Substitutions in a minibinder against an Anaerobacillus protein

The target is an FeS cluster biogenesis domain-containing protein from Anaerobacillus.

Target sequence: MVFEISQSAAEFYKNEFVLGNNEAVRLFVRGAEGFFIGVEKDLLEKESHIIEKNGVKFFITENDQWHFEGKTLDFDPKTESMILS

Starting minibinder sequence: NNNGEKIMKPVRLEVKVDGKKRTVFLLFAVDFEKEKKLTEEEVVERFLSYYYPGKDIEFEIKPLQ

The predicted pose of the binder on its target:
């Protein structure tokens, strides 16, 4: 799959999580028709799509990948908004 | 439209799930509260019901860093 995380978005999360061995930042989708995106520290899953940006590892498990296919996650610090495009 | 930008607000949560604390960020569309006529806390409650069904949940909405 193709999915990118901008340096701005990666920087937003960089200091929010203390990552130990085999831990990374998971992105996932919940709610009817994908209304909610969640972001949380979790154990890295080997069947995942893995993105490393700004020294932070992110991953999306197989069940959630279709929600992110062909997109970029960006953060606008002026509006404090995340943009998925 | 699925072809456009999805602009979302991030909400920082401190969540206690079955007695264990964790940080979770919730992203949802910036107009979701108006369209669904929900408060931010009600949006968070709805999200957590999907993510932790049947779990003992406590949460606090924290300021962004």
């Amino acid at each position: 799959m193709v999915f990118e995380i901008s340096q701005s978005a990666a920087e937003f999360y960089k200091n929010e999580f203390v990552l130990g061995n085999n831990e990374a930042v998971r992105l996932f989708v919940r709610g009817a028709e994908g209304f909610f995106i969640g972001v949380e520290k979790d154990l890295l899953e080997k069947e995942s799509h893995i993105i490393e940006k700004n020294g932070v590892k992110f991953f999306i498990t197989e069940n959630d990948q279709w929600h992110f296919e062909g997109k970029t996650l960006d953060f606008d610090p002026k509006t404090e908004s995340m943009i998925l495009s | 439209n699925n072809n456009g930008e999805k602009i979302m607000k991030p909400v920082r949560l401190e969540v206690k799930v079955d007695g264990k604390k964790r940080t979770v960020f919730l992203l949802f569309a910036v107009d979701f509260e108006k369209e669904k006529k929900l408060t931010e806390e009600e949006v968070v409650e709805r999200f957590l019901s999907y993510y932790y069904p049947g779990k003992d949940i406590e949460f606090e909405i924290k300021p962004l860093q």

All structures and outcomes here are computed predictions, and none has been tested by experiment.

The first step makes Arg22Leu/Leu26Tyr/Val43Ile in the starting binder, and the result ranks far worse. Leu26, on the binder's second strand, and Val43, on its second helix, both lie against target Phe36. Tyr26 meets target Phe28 and Gly38 instead, Ile43 only grazes Phe36, and Leu22 loses a marginal contact with target Glu40. Poorer cover for Phe36 is a plausible cause. The starting sequence remains the working design, which is replaced only when a variant outranks it.

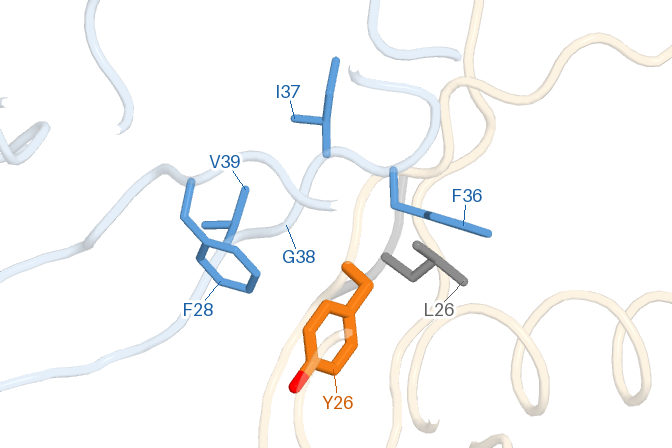
Leu26Tyr is shown with the old side chain gray, the new one orange, and target residues including Phe28, Phe36 and Gly38 blue. In every panel, a dashed line is a polar contact in that particular model; the text counts only contacts that most of the models share.

With Val24Lys/Tyr50Phe/Tyr51Trp, the modelled interaction gets much weaker. Lys24 gains a salt bridge to target Glu40, but on the second helix Phe50 loses touch with target Phe36, and Trp51 lacks the tyrosine's hydrogen bonds to target Arg26 and Glu40. The new charge pair apparently cannot make up for these losses.

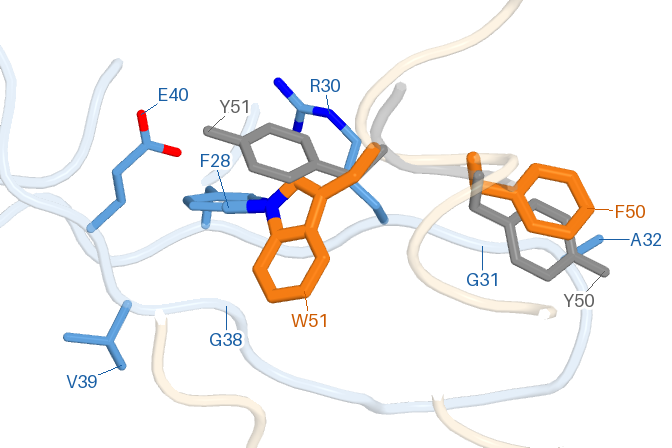
Tyr51Trp and Tyr50Phe appear with target Phe28, Arg30, Gly31, Gly38 and Glu40.

Lys6Glu, on the first strand, leaves the ranking about the same and is not kept. Either residue makes a backbone hydrogen bond to target Leu84. A bond between main chains needs no particular side chain, which may be why the charge reversal is tolerated.

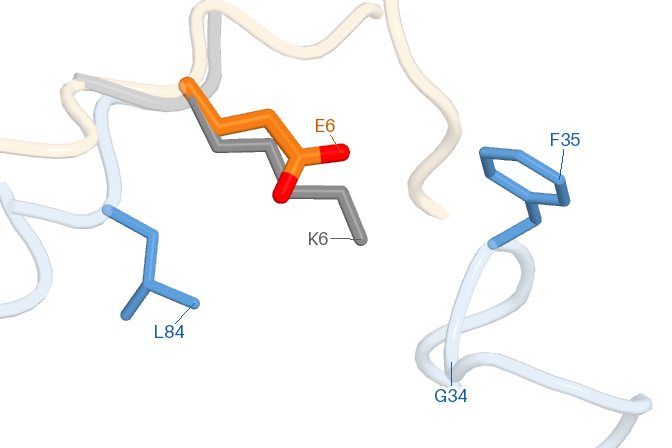
Lys6Glu is drawn with target Gly34, Phe35 and Leu84.

The predicted effect of Arg12Val, on the same strand, is negative. Arginine forms a salt bridge with target Glu16, whereas the short, uncharged valine finds no lasting partner. Binder Thr23 also parts from target Phe17. As the substitution is made alone, it suggests that the charge pair is useful.

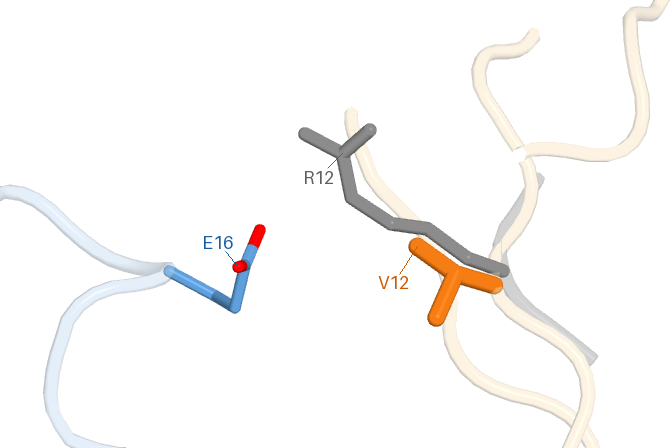
Arg12Val is shown with target Glu16.

Leu26Met/Arg46Gly/Phe47Tyr ranks far worse. Met26 still reaches target Phe36, but Gly46 has no side chain to do so and may also loosen the second helix. Phe47 spans target Phe28, Arg30, Phe36 and Gly38, of which Tyr47 retains only Phe36. Binder Phe32 and Tyr50 lose that ring as well, so the damage seems spread across the helical face.

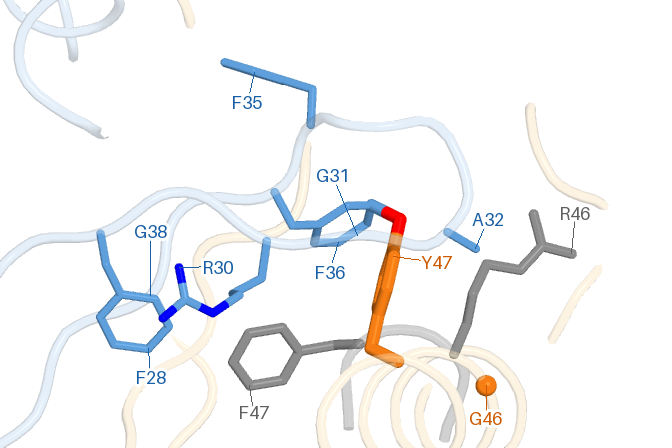
Phe47Tyr and Arg46Gly appear with target Phe28, Arg30, Phe36 and Gly38.

The next step, Leu27Tyr/Phe28His/Lys36Asn, has a strongly negative predicted effect. On the second strand, Tyr27 keeps the leucine's contacts with target Ile37 and Met82, reaches Val39 and adds a hydrogen bond to Tyr13. Binder His28 stays against target Phe36, and binder position 36 remains out of steady contact. However, binder Pro10 separates from target Phe12 and Met82, and binder Phe25 from Val39. The bulkier tyrosine may gain its contacts by displacing its neighbours.

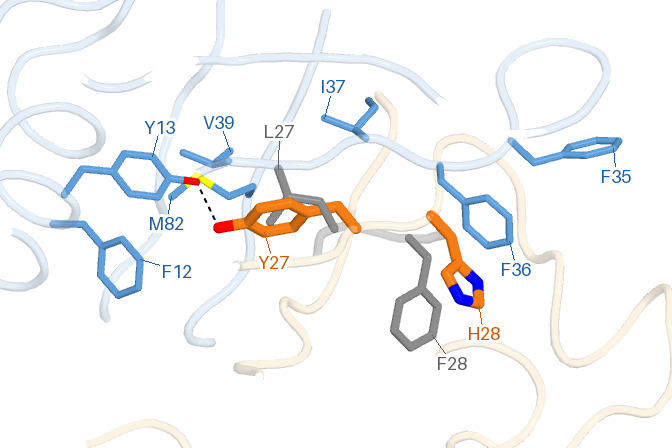
Leu27Tyr and Phe28His are drawn with target Tyr13, Phe36, Ile37, Val39 and Met82.

Met8Leu leaves the modelled interaction essentially unchanged, and methionine stays. The branched leucine no longer reaches target Ile37, but preserves both the packing and the backbone hydrogen bond with target Met82. That seems sufficient at this first-strand position.

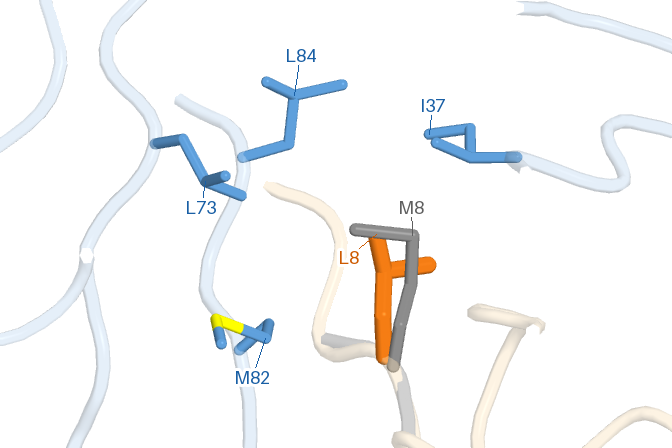
Met8Leu is shown with target Ile37, Leu73, Met82 and Leu84.

After Val24Asn, the design ranks far worse. Valine rests against target Glu40, while asparagine only brushes Val39 and Glu40. Its neighbours in the binder suffer too: Thr23 loses target Phe17, and Phe25 loses target Phe12 and Tyr13, although the binder's tail gains contacts with target Glu16. Valine favors an extended backbone more than asparagine does, so it may help hold the second strand in place.

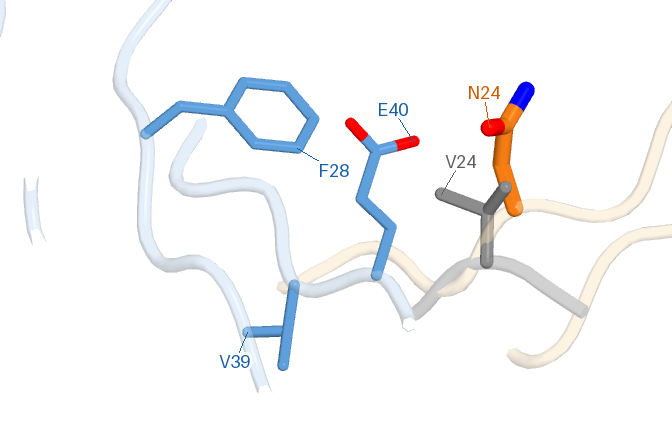
Val24Asn appears with target Phe28, Val39 and Glu40.

Ile7Met/Phe32Gln/Lys36Glu weakens the modelled interaction. Met7 settles against target Ser81, which isoleucine only skims, and Glu36 comes just within reach of target Phe35. On the first helix, Gln32 touches Phe35 in place of target Phe36, which also loses binder Val43. Removing an aromatic partner of Phe36 could explain the result, though this step does not isolate it.

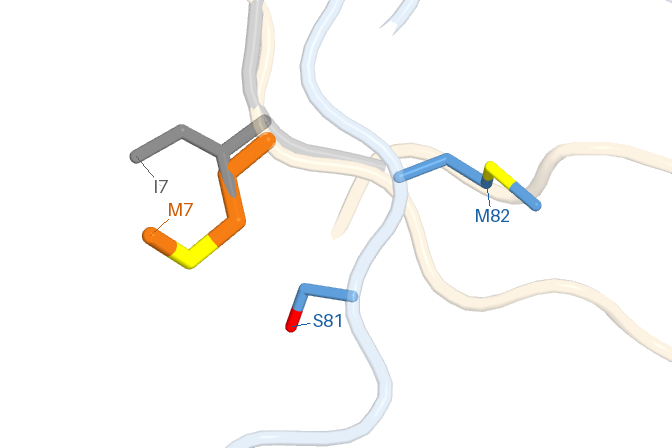
Ile7Met is drawn with target Ser81 and Met82.

For Phe25Met/Phe28Ile/Arg46Tyr, the predicted effect is negative. Met25 keeps the phenylalanine's partners, target Phe12, Tyr13, Glu16, Phe17 and Val39, and Tyr46 still meets target Phe36. Ile28 falls out of contact with Phe36, while binder Pro10 and Leu64 lose target Met82 and Glu80, respectively. The loss of either aromatic ring from the second strand might contribute.

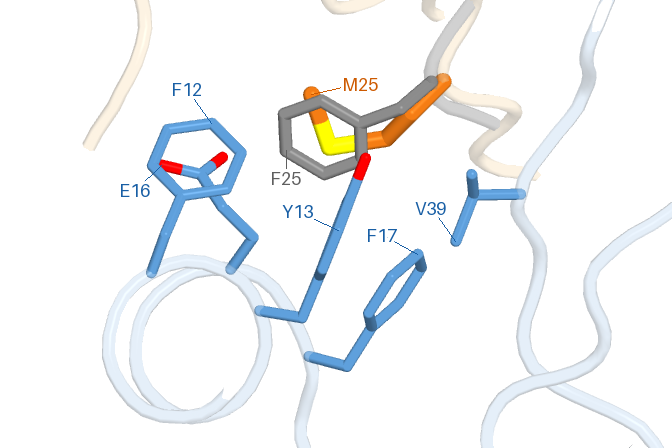
Phe25Met is shown among target Phe12, Tyr13, Glu16, Phe17 and Val39.

Asn2Glu makes no appreciable difference to the ranking and is set aside. The position lies in the binder's N-terminal loop, where neither residue steadily engages the target.

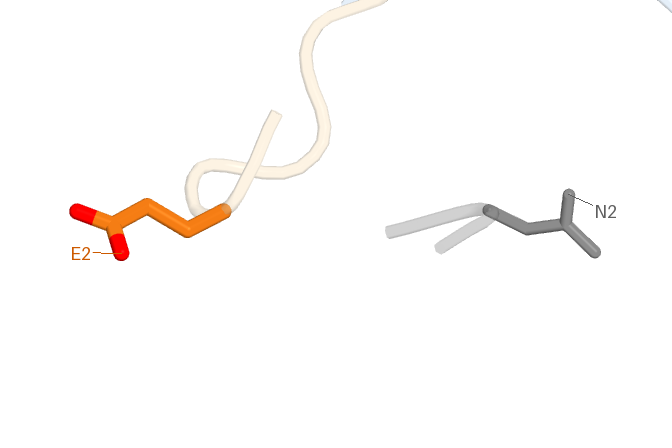
Asn2Glu is shown with the old binder laid onto the new pose and no target residue near enough to draw.

Arg12Lys/Phe47Tyr/Leu64Ile makes the modelled interaction much weaker. Lys12 preserves the salt bridge to target Glu16, and Ile64, in the tail, keeps target Phe12 but loses Glu80. Tyr47 gives up target Phe28 and Gly38, while binder Phe25 and Leu26 come away from target Val39 and Phe36, respectively. The added hydroxyl may fit poorly where the ring approaches Gly38.

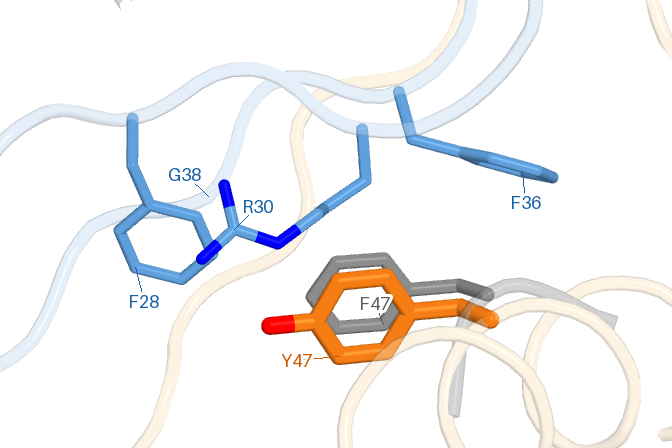
Phe47Tyr appears with target Phe28, Arg30, Phe36 and Gly38.

Phe32Tyr ranks better. The first-helix ring keeps its contact with target Phe36 and now also lies against Phe35. Tyrosine seems to extend the contact across these adjacent aromatic residues, with no hydrogen bond to the target evident. This variant becomes the working design.

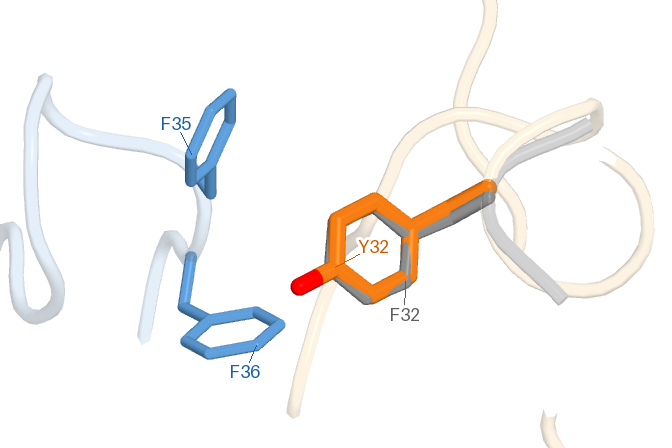
Phe32Tyr is drawn with target Phe35 and Phe36.

Adding Lys6Val/Arg46Leu/Tyr51His has a positive predicted effect, and all three are carried forward. Val6 maintains the backbone bond to target Leu84, and Leu46 offers target Phe36 a wholly nonpolar partner in place of arginine. His51 stays against target Phe28 and Arg30, and hydrogen-bonds to Arg30 and Glu40, where tyrosine bonds to Arg26 and Glu40. A salt bridge from binder Arg22 to Glu40 is lost. Valine's preference for strands, leucine's hydrophobicity or histidine's compact polar ring could each help, but their shares cannot be separated.

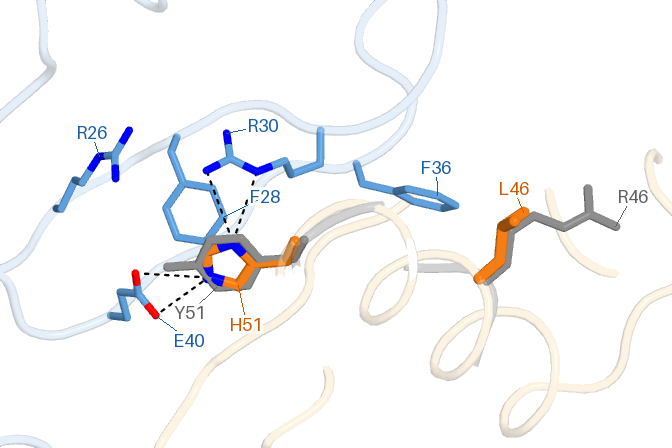
Tyr51His and Arg46Leu appear with target Arg26, Phe28, Arg30, Phe36 and Glu40.

Glu5Asp ranks about level with the new working design and is not adopted. The shorter acidic side chain, in the N-terminal loop, touches target Ile83 and Ser85 as glutamate does, so the extra length seems unimportant.

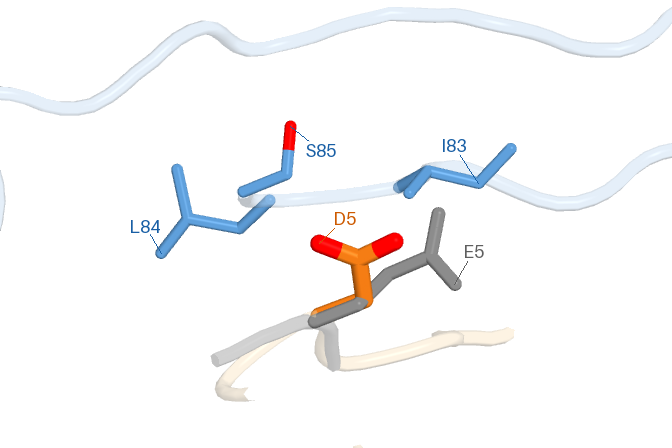
Glu5Asp is shown with target Ile83, Leu84 and Ser85.

With Tyr32Arg/Val43Gly/Phe47Tyr, the design ranks far worse. Arg32 loses target Phe35 and Phe36, Gly43 scarcely reaches Phe36, and Tyr47 loses target Gly38. Stripping nonpolar surface from around Phe36 probably contributes. Every variant containing Tyr47 also lacks the packing of binder Phe25 against target Val39, which casts suspicion on that substitution without isolating it.

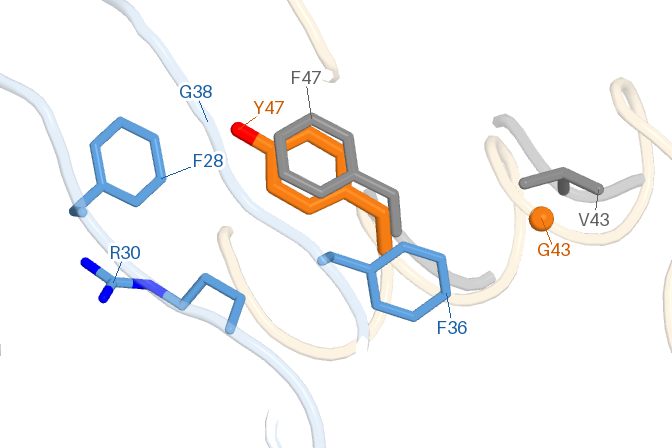
Phe47Tyr and Val43Gly are drawn with target Phe28, Arg30, Phe36 and Gly38.

The best design overall carries Lys6Val/Phe32Tyr/Arg46Leu/Tyr51His. It ranks better than the start, and its interface is predicted with confidence.

Final sequence: NNNGEVIMKPVRLEVKVDGKKRTVFLLFAVDYEKEKKLTEEEVVELFLSYHYPGKDIEFEIKPLQ

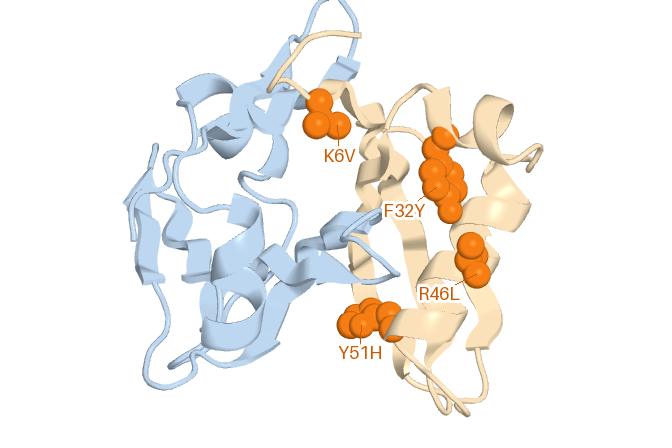
The whole final complex is shown with the target pale blue, the binder pale orange, and side chains that differ from the start as orange spheres.

Against this target, the predictions favor a binder that combines strand pairing with nonpolar cover for target Phe36. Binder positions 6, 8, 25 and 27 make backbone hydrogen bonds to target Leu84, Met82, Val39 and Ile37, respectively. Position 6 accepts varied side chains, and position 8 either methionine or leucine. Single substitutions support keeping the strand-forming Val24 and a positive charge at position 12, opposite target Glu16.

Around target Phe36, the favored binder places Leu26, Phe28, Tyr32, Val43, Leu46, Phe47 and Tyr50. Tyr32, which also reaches target Phe35, is the only gain traced to one substitution. Binder Phe25 sits among target Phe12, Tyr13 and Phe17, and position 51 appears to suit a ring that can hydrogen-bond to target Glu40 and a nearby arginine.

The predictions argue directly against Asn24 and Val12 in the binder. With less certainty, because they occur only in combinations, tyrosine at 26, 27 or 47, tryptophan at 51, glycine in the second helix and nonaromatic polar residues at 32 are also disfavored.